# Helical minibinder mutations against a SnoaL-like domain

One arginine stands out on this target, a charged side chain on a surface made mostly of nonpolar ones. The target is a SnoaL-like domain-containing protein from Actinomycetes, and the binder is a small helical protein. Nothing here is measured: the structures are modelled, and every effect on binding is inferred from how a structure prediction model judges the interface.

Target sequence: MSPREVFALKEQRVLRFDMAGQADLFAEDGVMEFPFAPAGTPRRLEGRAAIREVLGGAVERTRETGMRLLDHGQYTIHDTTDPEVIVVEFDAHGQAGPDGEIRTCPYIQVLRVRDGEIVLFRDYWSMETARPFWGLPTAEALSRAVTDA

Starting binder sequence: SKLLEEVKEYLEEILDNSYFELARAVEELVEFLRIYKKANKGDPEAEKLIKELQELIIEFVNEGFSPEAVFYFFFFGFRRYR

Predicted complex (target, then binder):
Amino acid sequence: MSPREVFALKEQRVLRFDMAGQADLFAEDGVMEFPFAPAGTPRRLEGRAAIREVLGGAVERTRETGMRLLDHGQYTIHDTTDPEVIVVEFDAHGQAGPDGEIRTCPYIQVLRVRDGEIVLFRDYWSMETARPFWGLPTAEALSRAVTDA
Amino acid sequence: SKLLEEVKEYLEEILDNSYFELARAVEELVEFLRIYKKANKGDPEAEKLIKELQELIIEFVNEGFSPEAVFYFFFFGFRRYR
Repeated sequence: MSPREVFALKEQRVLRFDMAGQADLFAEDGVMEFPFAPAGTPRRLEGRAAIREVLGGAVERTRETGMRLLDHGQYTIHDTTDPEVIVVEFDAHGQAGPDGEIRTCPYIQVLRVRDGEIVLFRDYWSMETARPFWGLPTAEALSRAVTDA
Repeated sequence: SKLLEEVKEYLEEILDNSYFELARAVEELVEFLRIYKKANKGDPEAEKLIKELQELIIEFVNEGFSPEAVFYFFFFGFRRYR
């Protein structure tokens, strides 16, 4: 499978919240990175097993919010001079319940694929954009409510 | 005070469980503070206790919703590193 084909499978599985299926696309020693993760947090996960645990946690949080991911099918895929590597740009689309507003969160994902497996996945997003997308409360909002009581 | 200690123990237990449980608990404590403040209007000891409770709750909010805590909860399902 090409990098483009592997990315397409990954997205189909993400949209279904298929965590085992996502992790299975990684090589056993594959690496996932989060270059914009907050300072002082892990920015690198080594190994399929660690990656499966993280993706499972994300599904649990999604279920707690009631958020659904929408299949908008709008991805910009850039080939590179290295045939193993692609760069993908997209806005994730989500909705909390059938009457909720559609929200978006921008992503850049860099994939290196070897022998049909993901050996490196750099998942570029920031907590600033991801927090409102996933409906995560802020310390500032809660502190303000406590102070105003 | 006994109320201050009870709230602290409650928040310590919740801080280890769930991001959304802590957020819900804080919202409930805000409503409690509003009711308590109204019922004890003009009582200096109650006003002092309210300020102490607010400071305590804000300490837990800043710890539980720091960028680090939110990242760990978002990815690992736990508020604190284990």

The arginine is Arg61 of the target. In the starting model, the backbones of binder residues Phe73, Phe74 and Phe75, on helix 4, hydrogen-bond to it. Around them, Phe71 and Phe76 meet nonpolar residues such as Ala37, Trp125 and Leu45. Binder helices 2 and 3 cover the target's C-terminal stretch, including Ala139, Leu142, Ala145 and Val146.

## F73L

Phe73, on binder helix 4, packs against the target's Arg61 and also holds it through a backbone hydrogen bond. This mutant performs about as well in silico as the starting design, which remains the best design so far. Leu73 keeps the backbone bond but loses the side-chain packing. The retained bond may explain why so little changes.

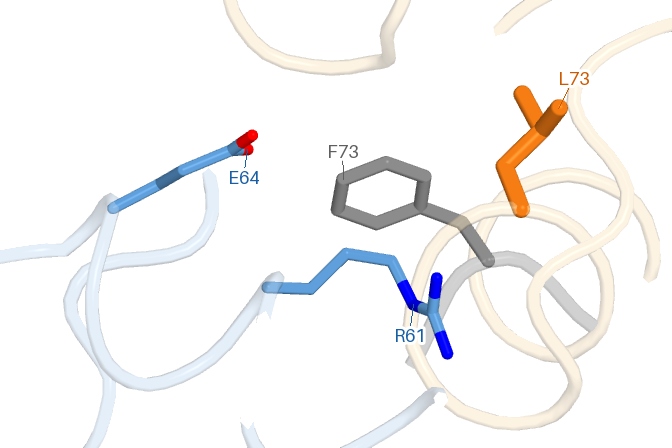
Close-up of F73L, with the old side chain in gray, the new one in orange and target residues Arg61 and Glu64 in blue. In every panel, a dashed line is a polar contact in that particular model; only those that persist from model to model count as bonds in the text.

## A23R

Ala23, on helix 2, makes only marginal contact with target residues Pro137 and Leu142. The mutation leaves predicted binding essentially unchanged, and the best design so far stands. Arg23 packs on Pro137 and its side chain hydrogen-bonds to the backbone of Gly135, but nearby Val26 loses its contact with Leu142. Gain and loss may roughly cancel.

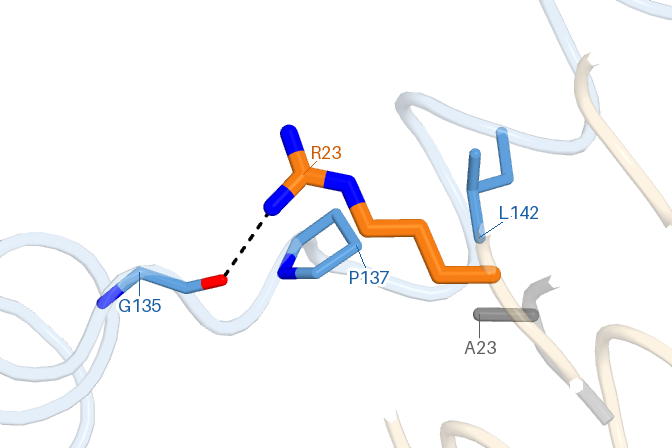
Close-up of A23R beside target residues Gly135, Pro137 and Leu142.

## V61Y and F65V

Both positions lie on helix 3. Val61 packs on the target's Ala139 and Leu142, and Phe65 covers the same pair plus Pro137. The double mutant is a far poorer predicted binder and is dropped. The model finds no dependable placement for it, so there are no new contacts to interpret. One mutation adds bulk and the other removes it, so a mismatch in size is plausible, but the pair cannot be separated.

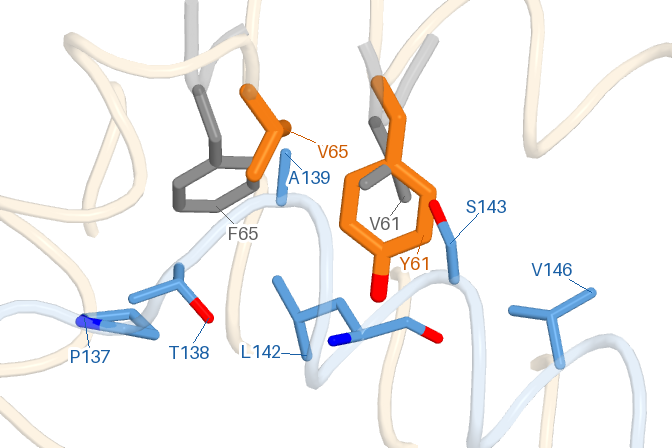
V61Y and F65V laid onto the earlier design's pose, near target residues Pro137, Ala139, Leu142 and Val146.

## V30Y

Val30, in the middle of helix 2, packs on the target's Ala145 and Val146. With tyrosine here, the modelled interaction gets much weaker, and the mutation is not kept. The binder no longer docks in a trustworthy way. Tyrosine is much larger than valine, and probably too large for this spot.

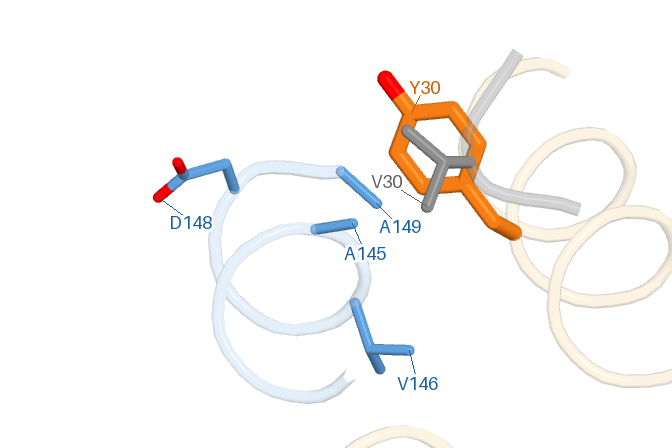
Close-up of V30Y near target residues Ala145, Val146, Asp148 and Ala149.

## V30A

The same valine, with the same two neighbours, now becomes alanine. This mutant outperforms the starting design in silico and becomes the best design so far, carrying V30A forward. Ala30 still packs on Ala145 and Val146, and Ala23 now reaches Leu142. Leu33 loses Ala149, and Phe73 loses its backbone bond to Arg61. A small side chain probably suits this close contact better.

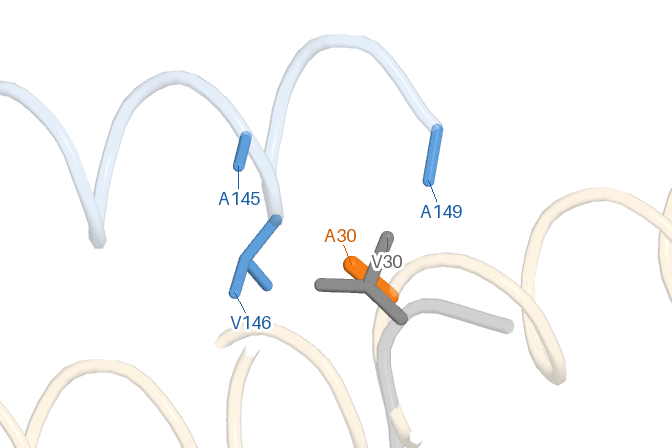
Close-up of V30A against target residues Ala145, Val146 and Ala149.

## V26L, R34N and N62S

On helix 2, Val26 packs on the target's Leu142 and Arg34 on Ala149. Asn62, on helix 3, sits at the margin of Ala139 and Ser143. The triple mutant is predicted to bind far more weakly, so V30A alone remains in place. No reliable docked model emerges, and the contacts cannot show which mutation is responsible.

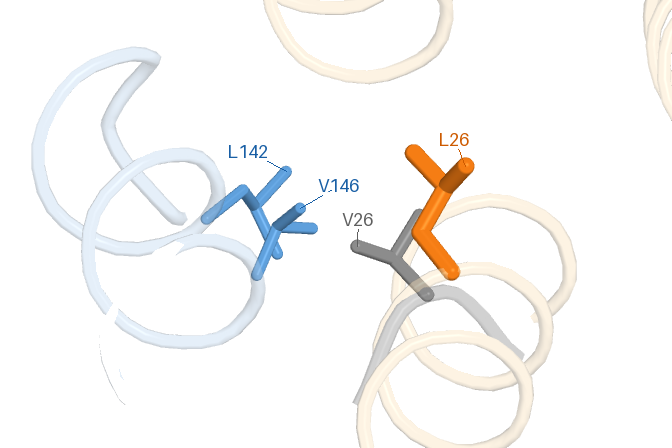
Close-up of V26L near target residues Leu142 and Val146.

## V70I and F75V

Both residues are on helix 4: Val70 packs on the target's Met127, and Phe75 on Phe34 and Val54. The double mutant is level with the best design so far and does not replace it. Ile70 adds a contact with Leu136, while Val75 keeps Phe34 but gives up Val54. The slightly larger side chain may compensate for the smaller one.

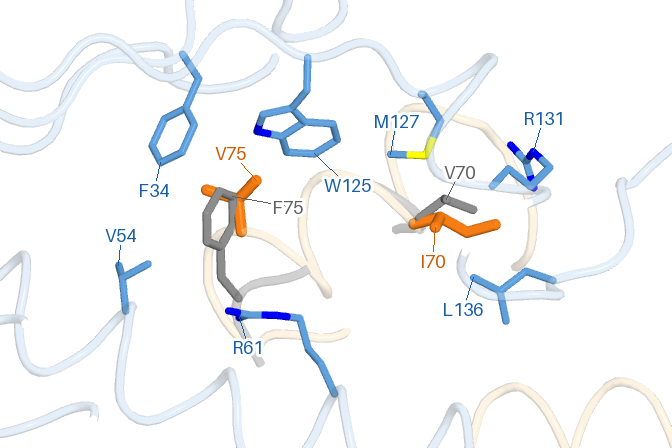
Close-up of V70I and F75V among target residues Phe34, Val54, Met127 and Leu136.

## F20H, E27Y and F75V

Phe20, on helix 2, packs on the target's Thr65, Gly135 and Leu136. Glu27, on the same helix, lies against Leu142, and Phe75 again touches Phe34 and Val54. Together the three mutations give a better predicted binder, and all are carried forward. His20 adds side-chain hydrogen bonds to the backbones of Trp134 and Gly135, Tyr27 extends to Ala145, and Val75 meets Phe34 and Trp125. Replacing a charge with an aromatic ring beside Leu142 and Ala145 is a likely benefit, though the trio is never separated.

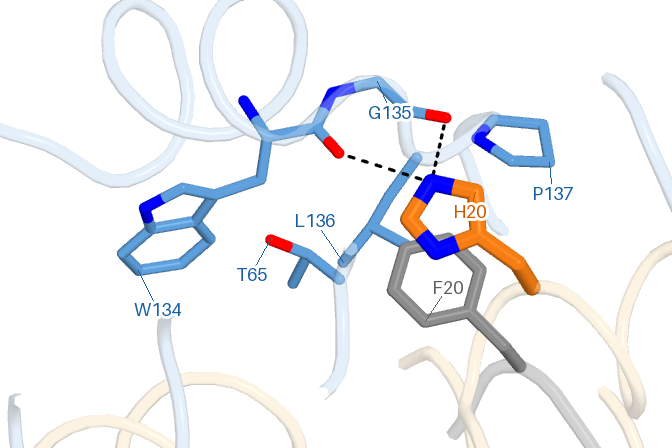
Close-up of F20H beside target residues Thr65, Trp134, Gly135 and Leu136.

## Y27E and G77D

Tyr27 packs on the target's Leu142 and Ala145, while Gly77, in the loop after helix 4, only grazes Arg61. This mutant underperforms the best design so far in silico and is set aside. Glu27 scarcely meets Leu142, and Asp77 lies near the target's Glu60 and Glu64. Lost packing and repulsion between like charges are both plausible causes.

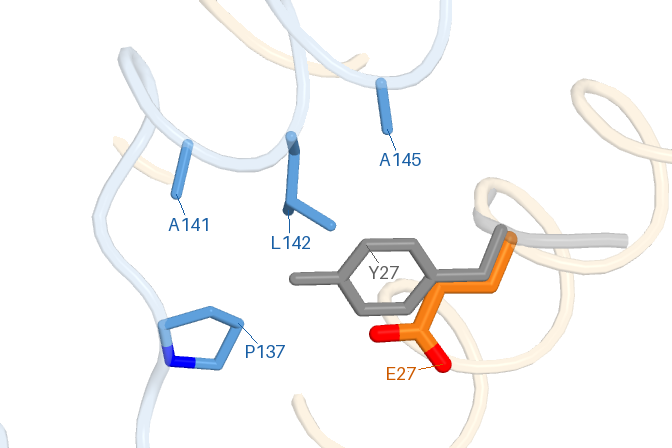
Close-up of Y27E near target residues Pro137, Leu142 and Ala145.

## Y19L, F65Q and F71A

Tyr19, on helix 2, packs on the target's Leu136. Phe65 packs on Ala139 and Leu142 and bonds to Arg131 through its backbone. Phe71, on helix 4, touches six target residues: Phe34, Ala37, Pro38, Thr41, Trp125 and Met127. The modelled interaction collapses to a far weaker one, and none of the three mutations is kept. No credible pose remains. Removing so much aromatic surface at once is a reasonable explanation, without singling out one position.

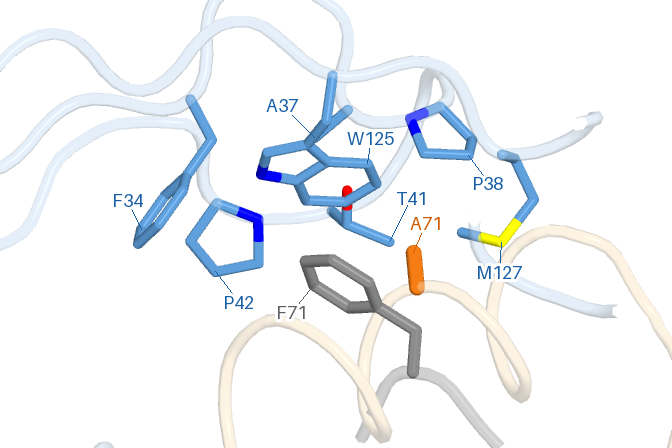
Close-up of F71A among target residues Phe34, Ala37, Pro38, Trp125 and Met127.

## E68K and F74L

Both residues are on helix 4. Glu68 packs on the target's Thr41, and Phe74 on Arg61, Thr65, Trp134 and Leu136. The double mutant is predicted to bind more tightly, and both mutations join the best design so far. Lys68 still packs on Thr41. Leu74 exchanges Thr65 for Trp125 and gains a backbone hydrogen bond to Arg61, while His20 loses its bonds to Trp134 and Gly135. The more compact leucine may fit better, but E68K could also contribute.

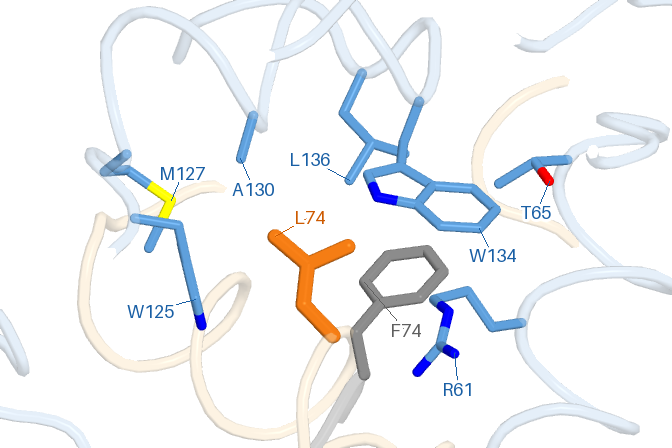
Close-up of F74L among target residues Arg61, Thr65, Trp125, Trp134 and Leu136.

## F71L and G77P

Phe71 still has its six target neighbours, and Gly77 sits at the edge of Gly57 and Glu60. With both mutations, the design becomes a far poorer predicted binder, so Phe71 and Gly77 stay. The docking is no longer well defined. Leucine lacks the aromatic ring and proline stiffens the chain; either could matter.

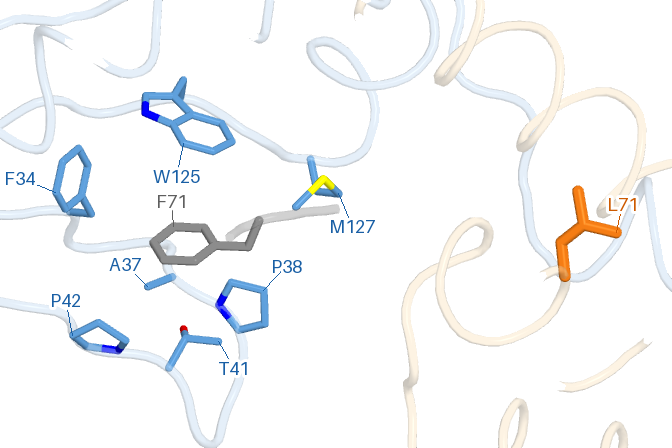
F71L laid onto the earlier design's pose, near target residues Phe34, Ala37, Pro38, Trp125 and Met127.

## Y27A, V61T and F73N

Tyr27 packs on the target's Leu142 and Ala145, Val61 on Ala139 and Leu142, and Phe73 on Arg61, Glu64, Thr65 and Leu136. Predicted binding drops sharply in this triple mutant, which is rejected. Ala27 has no lasting target contact and Asn73 only a slight one, whereas Thr61 keeps both neighbours. Leu74 also loses its backbone bond to Arg61. Lost nonpolar packing is the likeliest cause.

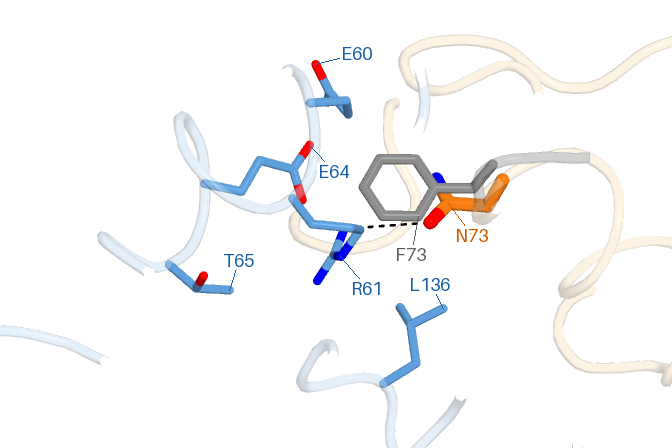
Close-up of F73N near target residues Arg61, Glu64, Thr65 and Leu136.

## V61T and L74W

Val61 is as before, and Leu74 packs on the target's Arg61, Trp125, Trp134 and Leu136. This pair also falls far behind the best design so far and goes no further. Thr61 hydrogen-bonds to Ser143 but loses Ala139; Trp74 keeps its backbone bond to Arg61 but loses contact with Trp125. Tryptophan may be too bulky here, though V61T clouds the reading.

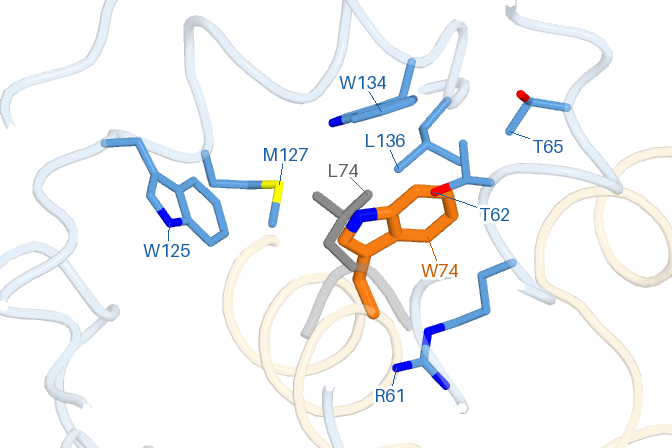
Close-up of L74W near target residues Arg61, Thr65, Trp125, Trp134 and Leu136.

## L33F and L74W

Leu33, on helix 2, lies at the fringe of the target's Val146 and Ala149, and Leu74 has the contacts just described. The result is again a much weaker modelled interaction, and Leu33 and Leu74 are retained. No pose can be relied on. Both mutations add bulk, which may be the problem.

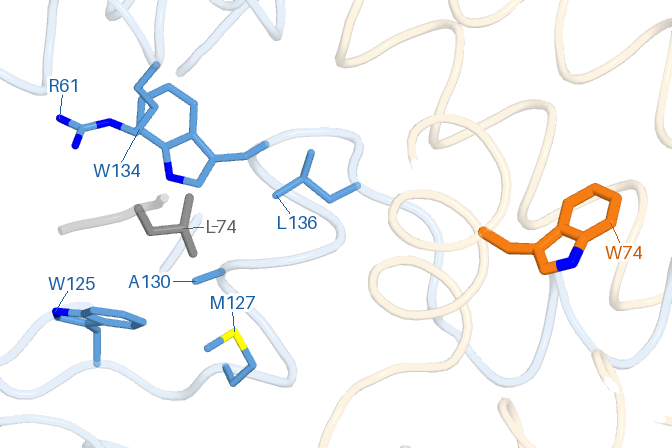
L74W laid onto the earlier design's pose, near target residues Arg61, Trp125, Trp134 and Leu136.

## Y27R and F76L

Tyr27 packs on the target's Leu142 and Ala145, and Phe76, on helix 4, on Pro42, Leu45 and Val54. The double mutant is a poorer predicted binder, and neither mutation is adopted. Arg27 keeps only Leu142 and Leu76 only Val54. Reduced nonpolar contact at both sites probably contributes.

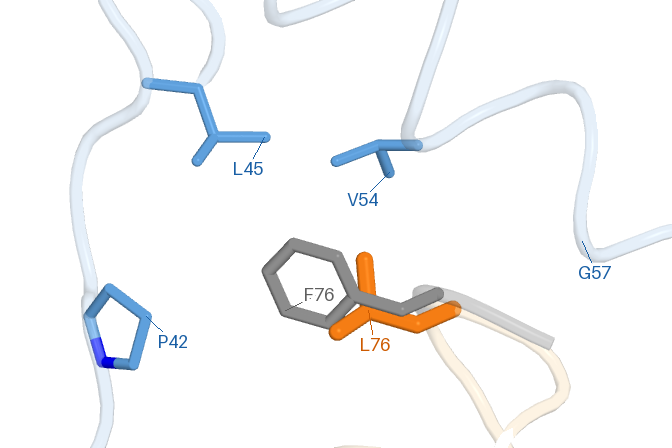
Close-up of F76L near target residues Pro42, Leu45 and Val54.

## F71W and R79K

Phe71 packs on its six target neighbours, and Arg79, in the C-terminal loop, forms a salt bridge with the target's Glu64. This mutant outperforms the best design so far in silico, and both mutations are kept. Trp71 gains Pro42 and loses Trp125; Lys79 has no lasting contact, while Ser18 now hydrogen-bonds to Glu64. The broad aromatic surface of tryptophan is a plausible advantage, but R79K is not tested apart from it.

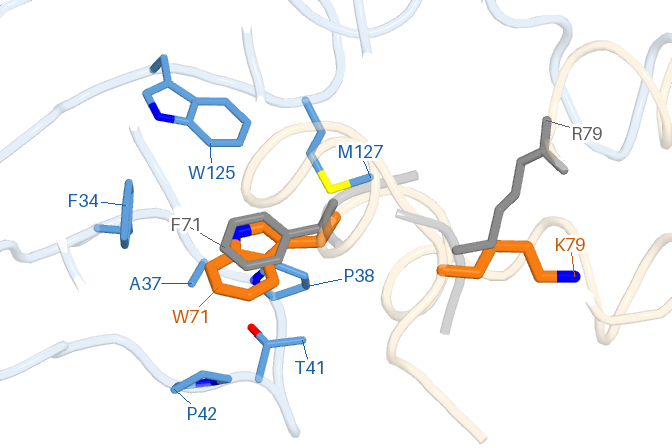
Close-up of F71W and R79K among target residues Phe34, Ala37, Pro38, Pro42 and Met127.

## The final design

This last mutant is the overall best, and its predicted binding is far better than that of the starting design. It carries F20H, E27Y, V30A, E68K, F71W, F74L, F75V and R79K.

Final binder sequence: SKLLEEVKEYLEEILDNSYHELARAVYELAEFLRIYKKANKGDPEAEKLIKELQELIIEFVNEGFSPKAVWYFLVFGFKRYR

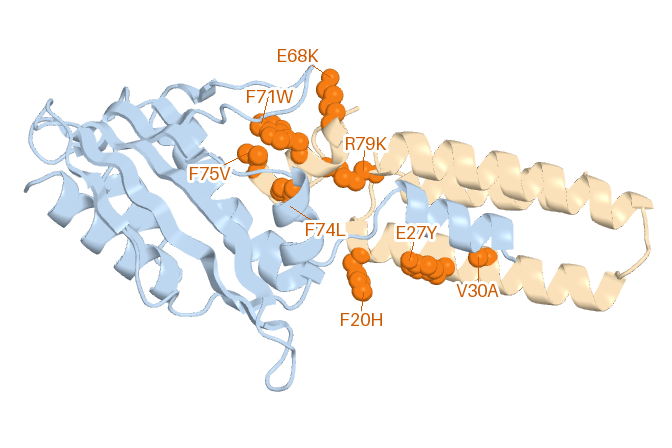
The whole final complex, with the target in pale blue, the binder in pale orange and the side chains that differ from the start as orange spheres.

## What this target wants from a binder

The predictions favor a largely nonpolar helix 4. Position 71 calls for a broad aromatic side chain: tryptophan appears in an improved mutant, while alanine and leucine appear only in failures, always in company. Position 74 seems to prefer leucine to tryptophan, which is present in two much weaker mutants. Valine is acceptable at 75, and phenylalanine looks preferable to leucine at 76. At 73, leucine is tolerated, but asparagine occurs in a poor combination.

On helix 2, position 30 gives the clearest lesson, because it is tested alone: small alanine helps and bulky tyrosine hurts. Tyrosine suits position 27, beside Leu142 and Ala145, better than glutamate, alanine or arginine in the combinations tried. On helix 3, keeping Val61 and Phe65 is the safer choice, since every mutant that changes them fares far worse, though never through one mutation alone.

Around Arg61, backbone hydrogen bonds recur, but the design can improve even when one is lost. Near Glu60 and Glu64, added acid is best avoided; in the final model, Arg80 instead pairs with the target's Glu53. Overall, the predictions favor aromatic breadth at 71, compact side chains at 30 and 74, and no extra bulk or polarity where the helices pack closely.